The target was a DUF4843 domain-containing protein from Cytophagales.

Target sequence: MKKNLSALLMVIGLATSCFKEYDYTFDQAGLVEFEDAVRNAPAPGAAFPIIGVPRTQGVRNLQVNLVGRPLPSPEILSISVDTAVSAFLSPTIIRAVEGTHFRLNEREIILKADTNFTVCPFTILNPGVVAGRQALVVLRLEGGPTVLPSENYRRVGFRIDLR

Starting binder sequence: EELDESIKFIFRYPDGSKFTIFYYRKDGKYYRNVSFYDDGSSDPLRSKDFEINKEIYENVIRAYQ

Folding the sequences together gives this model.
């Protein structure tokens, strides 16, 4: 037994170190996430990415993905500006002001039934050059009535280059 | 490509359908697959691969070591 246990533990250890599966019962309708949050590395000191963008970019169509079963009916998803960003501000990285640096006029987007993504238009505004400055905004998915935001991928930041 | 660690999360709905989130490496790149399966099906109705950043992949692997 003990000799065989040592050999068995080595084989089991190799198997578990190569491939892992986690199996859960899931009673929510699904998760929503920003595609940019999945694809980009988290910023230093953050659980989410902060993406540098030029002040001249204009409209950036943010893709929002459904993870899970396609919905049987359309659902309205809410998006907000996350104002709890003081840890990322500095003398050269200021808080972005809606209407000056960006526009998020439509804070509700529709995820149609039997689809797996939608788009959130996000507009970067050009206020002109502000020497040595960048403007930071963080967007946050609030989800919908039955679809929850993915905690790891619900936020994405933009650092708008004013220089 | 070297097959290192991979992690699959399986989320089962009460009706027997499920979705999976699969983190894996292939050809020196890092991927996250999301798939949805009807009840009893071995083939997904929907499947999408995302190429992801190495740091995101490693954070997931590390969290479940």

All structures and binding outcomes here were computed, and none was measured.

Step 1 introduced D15N and F19W into the binder, and predicted binding was much weaker. In the starting design, loop residue D15 formed a salt bridge with target R69, while F19 on strand 2 lay against target F26, V67 and G68. The variant could not be placed reliably, so its contacts were unknown. Asparagine gave up the charge and tryptophan may have been too bulky, but their effects could not be separated. The starting design remained the parent sequence, the one on which the next mutations were made.

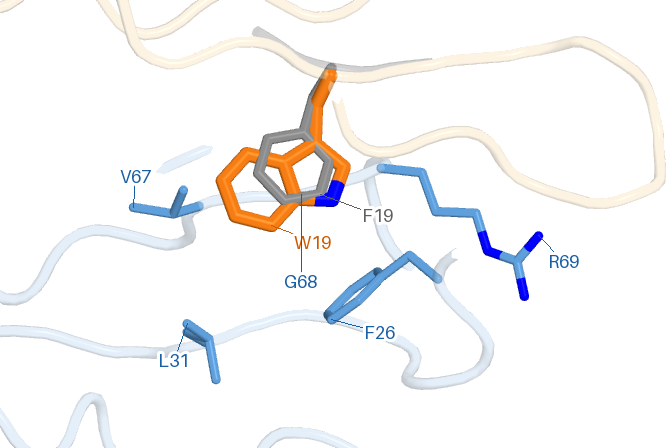
F19W is shown with the old side chain in gray, the new one in orange, and target F26, L31, V67, G68 and R69 in blue. These views use one predicted model apiece and draw its polar contacts as dashes; a bond that most other predictions lack is treated as absent in the text.

Step 2 combined D4N, F36Q and I56L, which were computed to be unfavorable and were dropped. Binder position 4 only grazed the target either way. On strand 3, F36 had covered target R69 and P70, whereas glutamine kept only R69. In the helix, I56 had rested on target N40 and A41, but leucine found no lasting partner. The binder also shifted, separating its I21 from target V67 and losing hydrogen bonds to target Y153 and D114. Poorer packing at two separate sites plausibly loosened the fit.

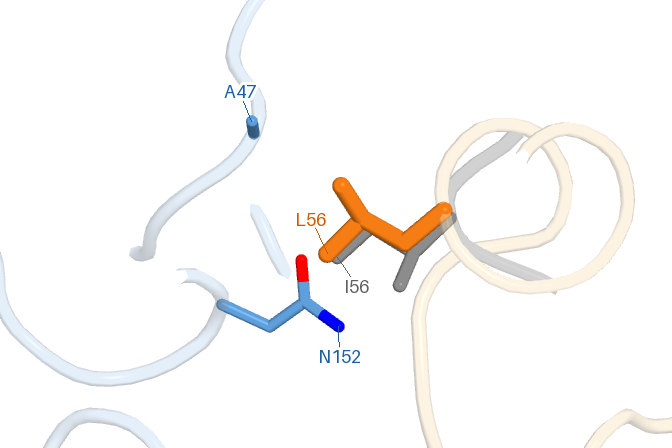
I56L is shown near target A47 and N152, with the old binder laid onto the new pose.

In step 3, R12S, Y13Q and F36L made predicted binding far weaker, and the parent sequence was kept. On binder strand 1, R12 had formed a salt bridge with target D23, and Y13 had packed against target F26 and R69 while hydrogen bonding to the backbone of A29 and R69. No dependable model of the new complex emerged. Removing a charge pair along with two rings around target R69 was probably too much to lose at once.

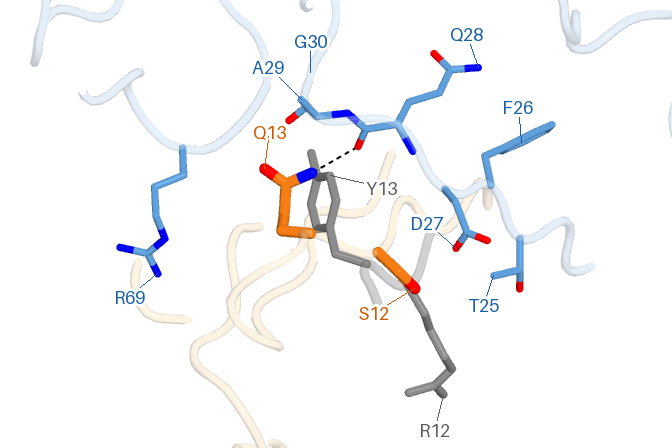
Y13Q and R12S are shown with target residues T25 through G30 and R69.

Step 4 paired Y13V with N53E and gave weaker predicted binding, so neither was retained. Valine merely brushed target F26 and Q28, without the tyrosine's hydrogen bonds or its contact with R69. In the loop before the binder's helix, E53 kept target A41, added a bond to its backbone and reached N40. Nearby, however, binder F50 lost target E35 and binder I52 lost target V38. The losses, particularly around position 13, appeared to outweigh the gains.

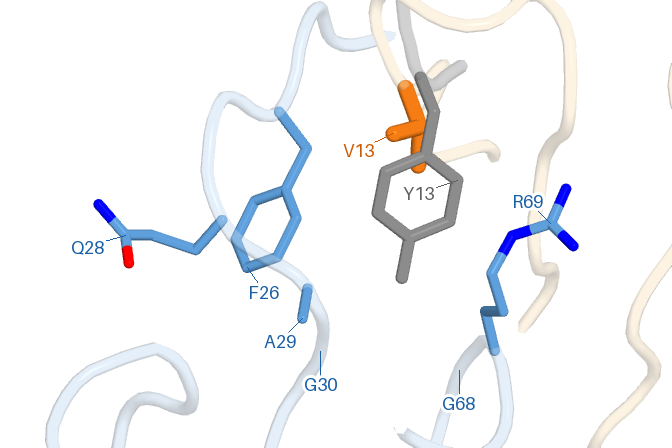
Y13V is shown among target F26, Q28, A29, G30, G68 and R69.

With R46H and N53Q in step 5, predicted binding was stronger. On binder strand 4, histidine preserved the arginine's packing on target P70 and T115 and its bond to the D114 backbone, and added N116. Binder N53 had simply rested on target A41, whereas Q53 made a main-chain hydrogen bond with target R39 and further bonds to N40 and the A41 backbone. That network may have offset losses elsewhere, including the salt bridge from binder K48 to target E35, although neither mutation was tested alone. Both entered the parent sequence.

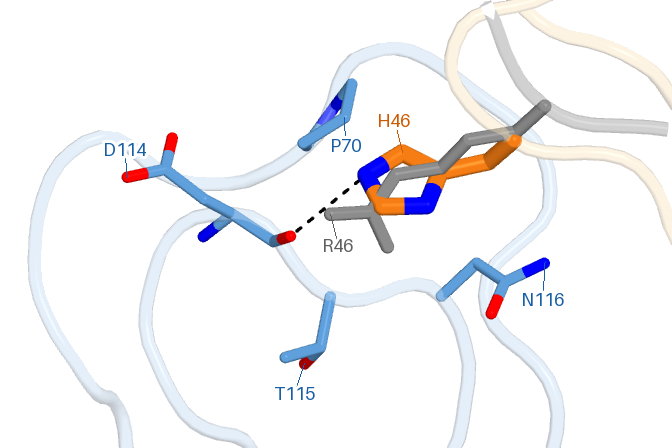
R46H is shown beside target P70, D114, T115 and N116.

Step 6, R12I with D15S, was computed to be unfavorable and was discarded. Binder I12 retained the main-chain bonds to target Y24 and F26, which do not require a particular side chain, but lost the packing and salt bridge with D23. Binder S15 still reached target R69, through a hydrogen bond in place of a salt bridge. Since the strand pairing survived, the result suggested that one or both charge pairs were useful.

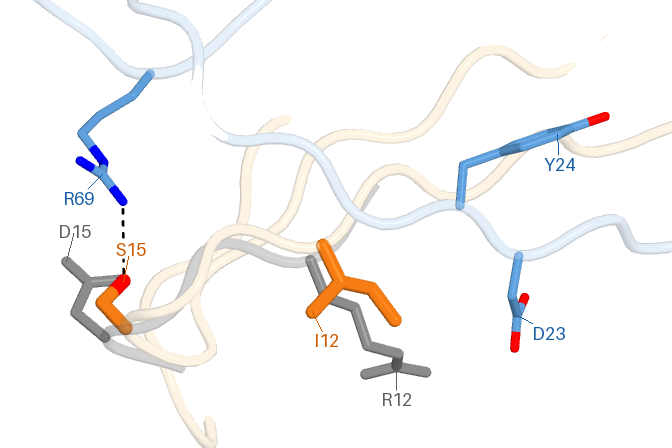
R12I and D15S are shown with target D23, Y24 and R69.

Step 7 tried P14R and F36M, and predicted binding was weaker than for the parent sequence, which stayed in place. Binder P14 had sat against target D27, which arginine hardly reached. Methionine at binder position 36 held target R69 but let go of P70, as glutamine had, and binder H46 lost target D114, T115 and N116. New hydrogen bonds elsewhere apparently did not compensate. A flat ring may span the arginine and proline better than a flexible chain can.

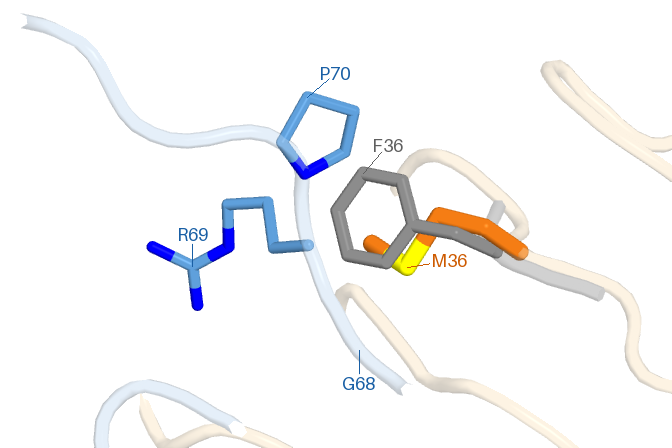
F36M is shown next to target G68, R69 and P70.

I10Y, F11Y and F19P made up step 8, which was computed to be highly unfavorable and was not carried forward. Binder I10 had paired its backbone with target Y22 and Y24, F11 had packed on target Y24 and F26, and F19 had bridged target F26, V67 and G68. The variant's position was too uncertain to read contacts from. Proline was a reasonable suspect, since it removes the ring and lacks the backbone NH used in a sheet, but the tyrosines could also have contributed.

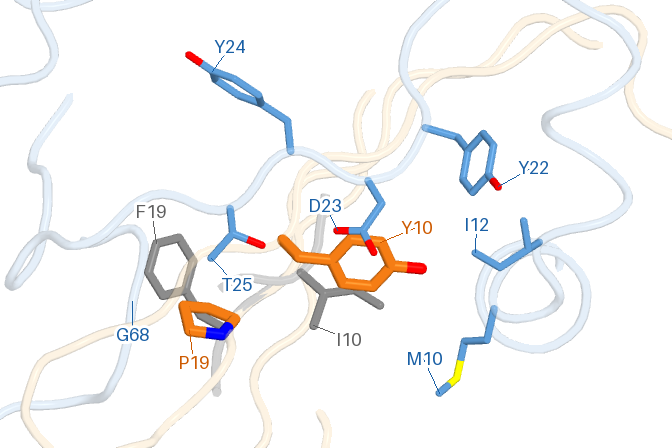
I10Y and F19P are shown with target M10, I12, Y22 through T25, and G68.

Step 9 brought F11L and K48H, and the pair was computed to be favorable. Leucine on binder strand 1 kept target F26 while giving up Y24. On strand 4, K48 had been lying against target N65 and F117, and histidine instead hydrogen bonded to target E35 and Q63. Its ring can both donate and accept hydrogen bonds, which may have suited that polar patch, though the leucine could share the credit. This variant became the parent sequence.

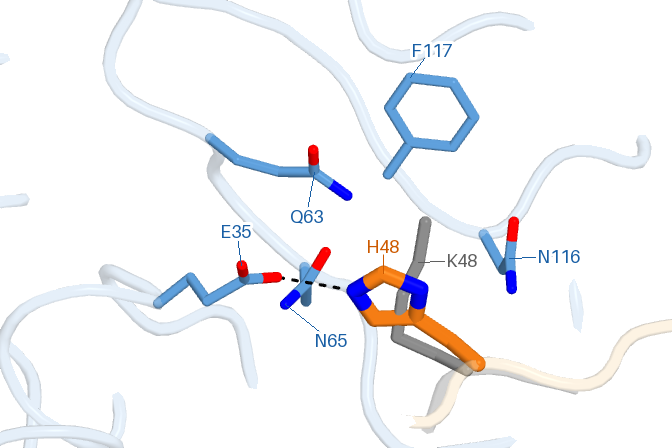
K48H is shown among target E35, Q63, N65, N116 and F117.

In step 10, L3M and E51F left predicted binding essentially unchanged, and neither was adopted. Binder position 3 only skimmed target F19 with either residue. E51 on strand 4 had bonded to target R39 through its own backbone, and phenylalanine made just a glancing contact there. Neither new side chain seemed to find a surface to bury itself against.

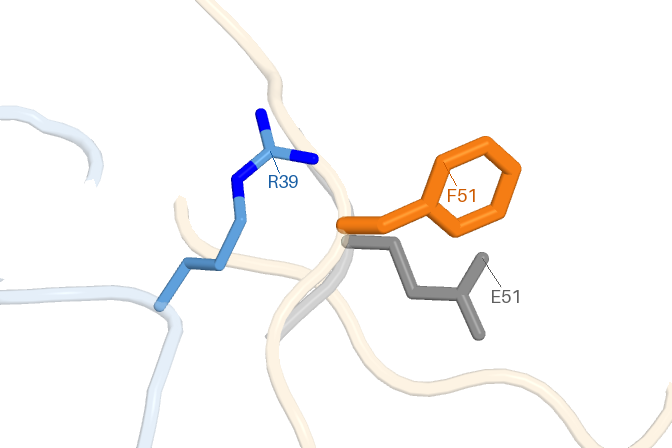
E51F is shown beside target R39.

Step 11 combined K8R, H46Y and H48F, and predicted binding became much weaker. Binder R8 kept its strand pairing and gained a salt bridge with target E21. Binder Y46 still packed on target P70 and N116, but lost T115 and moved its hydrogen bond from the D114 backbone to that of G68. Binder F48 lay on target N65, unable to reproduce the histidine's bonds to E35 and Q63. The histidines' contacts probably mattered more than the added charge pair, and the parent sequence stood.

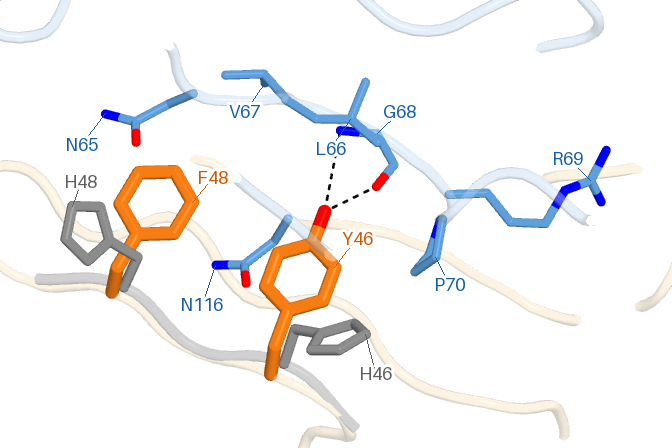
H46Y and H48F are shown with target residues N65 through P70 and N116.

L3V, F36W and F50E were computed to be strongly unfavorable in step 12 and were set aside. Binder V3 had no persistent contact, and W36 touched target R69 without P70. F50 on strand 4 had packed against target E35, V38 and R39, all of which glutamate lost. The binder shifted, and its R32 lost a salt bridge with target E33. Replacing a well-packed ring with a negative charge near target E35 was a plausible cause.

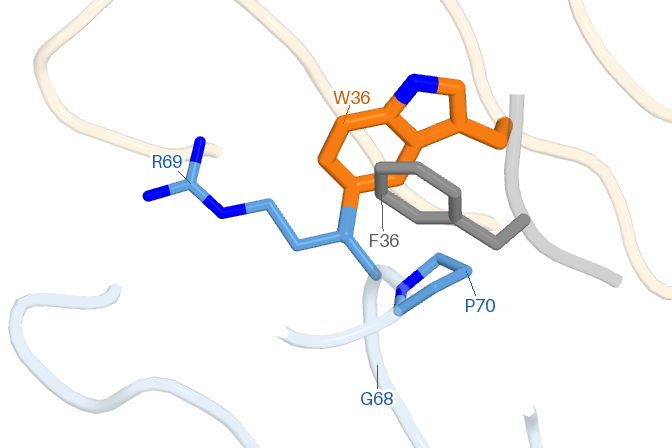
F36W is shown alongside target G68, R69 and P70.

Step 13 made Y23W, I56A and Y64H, and predicted binding was stronger. Position 23 on binder strand 2 remained only marginally in touch with target Y153. In the helix, A56 kept target A41 but lost N40. Binder H64 gave up packing on target Y22, while its backbone bonded to K20 as well as Y22. These modest changes did not explain the gain. All three mutations passed into the parent sequence.

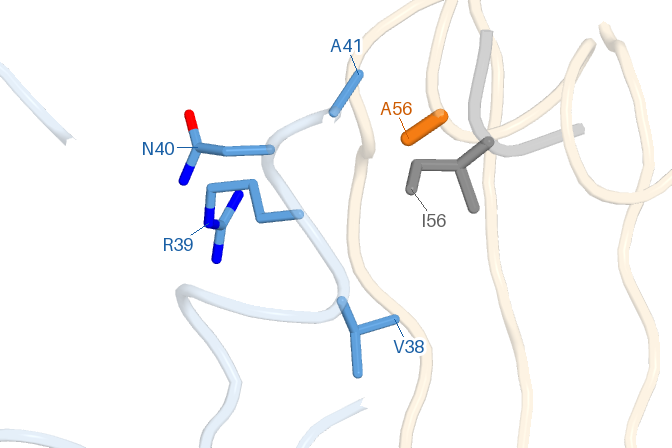
I56A is shown with target V38, R39, N40 and A41.

Step 14, with F9Y, S47T and E55R, was computed to be about neutral. On binder strand 1, Y9 kept target Y22 and Y24 and added packing and a hydrogen bond to the backbone at target L9. Binder T47 scarcely met target N116, like the serine before it, while R55 stayed on target A41 and bonded to the P42 backbone. The extra contacts brought no clear predicted benefit, so the parent sequence was unchanged.

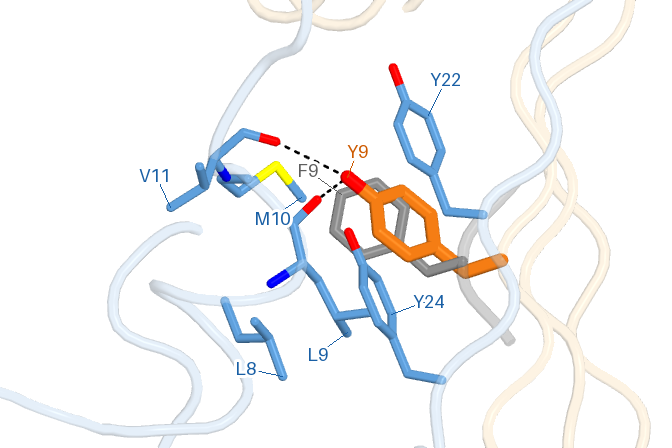
F9Y is shown near target L8 through V11, Y22 and Y24.

After S6A and L45K in step 15, predicted binding was much the same, and neither mutation was kept. At the start of binder strand 1, alanine retained packing on target F19 and backbone pairing with K20, but lost the pairing with C18. Binder L45 had lacked a regular partner, and lysine formed a salt bridge with target D114. The two effects may have cancelled, or both may have been small.

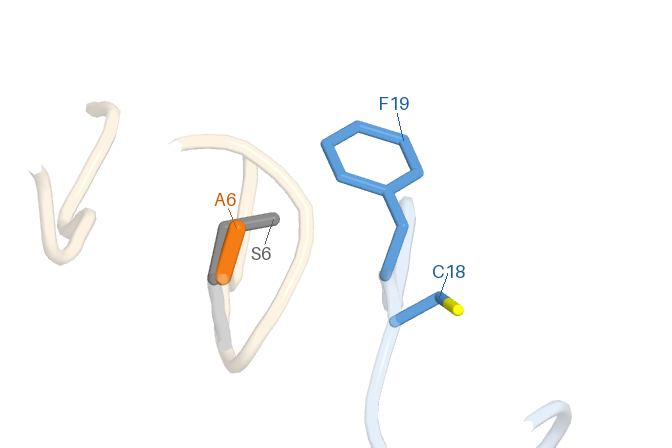
S6A is shown next to target C18 and F19.

Step 16 introduced F9K, L11A and R32G, which gave far weaker predicted binding and were rejected. Binder K9 still lay on target Y22 and Y24, and A11 on target F26, but both offered less nonpolar surface to those rings. On strand 3, glycine erased the salt bridge from R32 to target E33 and its packing on V38, and may also have loosened the sheet. Binder H46 and I52 lost target P70 and V38, respectively. Any of the three mutations could have contributed.

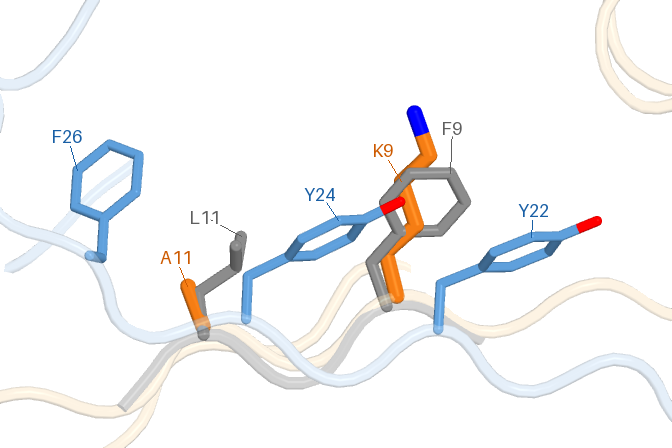
F9K and L11A are shown against target Y22, Y24 and F26.

In step 17, I7L and F50Y made no appreciable difference to predicted binding, and the parent sequence was retained. Binder L7 stayed on target Y22 and added K20. Binder Y50 covered target E35, V38 and R39 just as phenylalanine had. Set beside the glutamate variant, this suggested that the ring was the useful feature and that an added hydroxyl was tolerated.

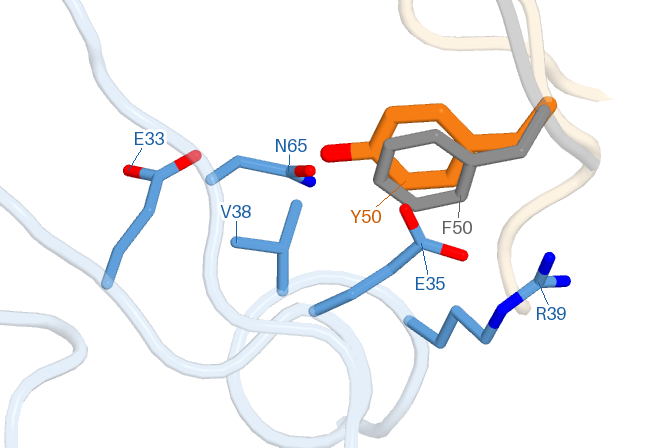
F50Y is shown among target E33, E35, V38, R39 and N65.

S6G and F36W were computed to be roughly neutral in step 18 and were not taken forward. Binder G6 lost its packing on target F19 but preserved the backbone bonds to C18 and K20. Here binder W36 covered both target R69 and P70. Tryptophan could therefore be accommodated, which pointed further toward F50E as the main problem in step 12.

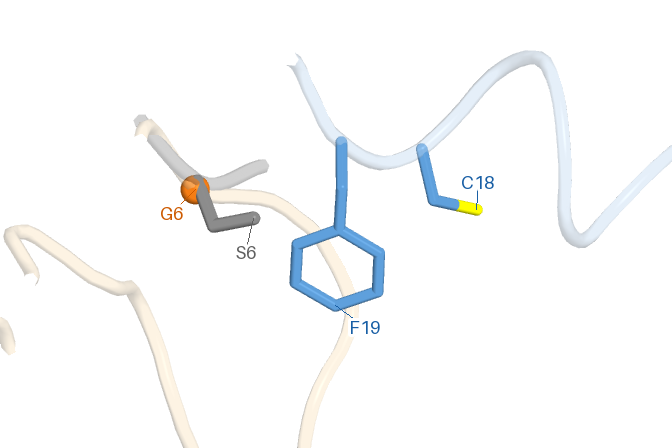
S6G is shown with target C18 and F19.

Step 19 paired F50L with E55L, and predicted binding was much weaker, leaving the parent sequence as it was. Binder F50 had rested on the target's helical E35, V38 and R39, and binder E55 on target A41. The variant yielded no trustworthy binding position. Since position 55 had tolerated arginine, losing the ring at 50 seemed the likelier cause, though leucine at 55 could not be cleared.

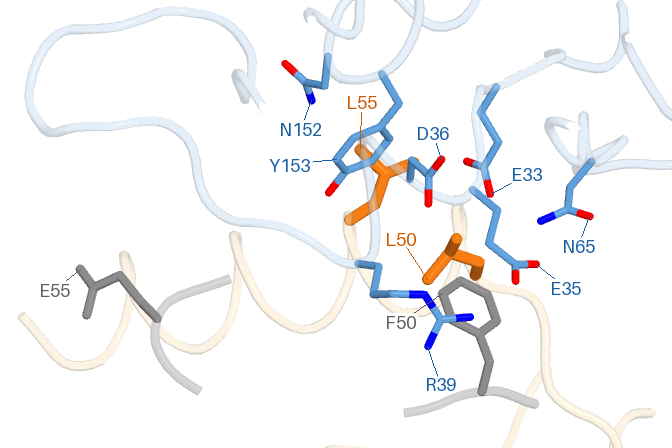
F50L and E55L are shown with target residues including E33, E35, R39 and Y153, with the variant laid onto the earlier design's pose.

The best design was the one from step 13, carrying F11L, Y23W, R46H, K48H, N53Q, I56A and Y64H. Its predicted binding was much stronger than that of the starting binder, and its interface was modelled with confidence.

Final binder sequence: EELDESIKFILRYPDGSKFTIFWYRKDGKYYRNVSFYDDGSSDPLHSHDFEIQKEAYENVIRAHQ

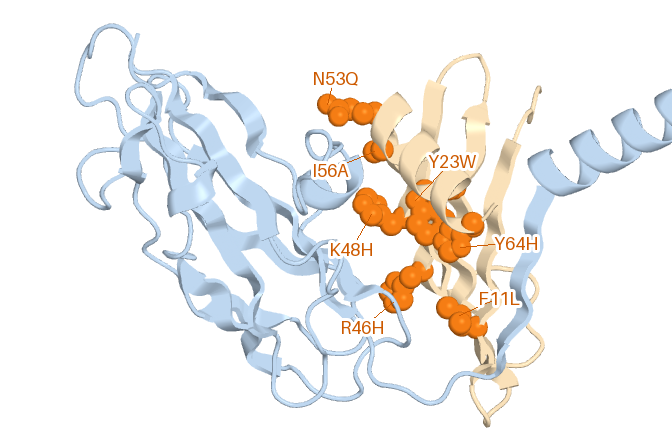
The whole final complex is shown with the target in pale blue, the binder in pale orange, and side chains that differ from the start as orange spheres.

Overall, the predictions favored a binder whose first strand paired through positions 6, 8, 10 and 12 with the target backbone from C18 to F26. Substantial nonpolar side chains accompanied that pairing: phenylalanine or tyrosine at binder position 9 against target Y22 and Y24, leucine or phenylalanine at 11 against target F26, and phenylalanine at 19 against target F26, V67 and G68. They also favored aromatic rings at three other binder sites, with tyrosine at 13 by target F26 and R69, phenylalanine or tryptophan at 36 over target R69 and P70, and phenylalanine or tyrosine at 50 on target E35, V38 and R39.

Around this packing, the preferred designs kept salt bridges from binder R12, D15 and R32 to target D23, R69 and E33, respectively. They placed histidine at binder position 46 by target P70 and the D114 loop, histidine at 48 by target E35 and Q63, and glutamine at 53 along target R39 to A41, while alanine sufficed at 56. The changes to avoid, as far as these grouped mutations could show, were removing those charges, losing the rings at 13, 36 or 50, putting proline or tryptophan at 19, and replacing the histidines at 46 and 48 with larger aromatics. Extra contacts from binder positions 45 and 55 came with no clear gain in predicted binding.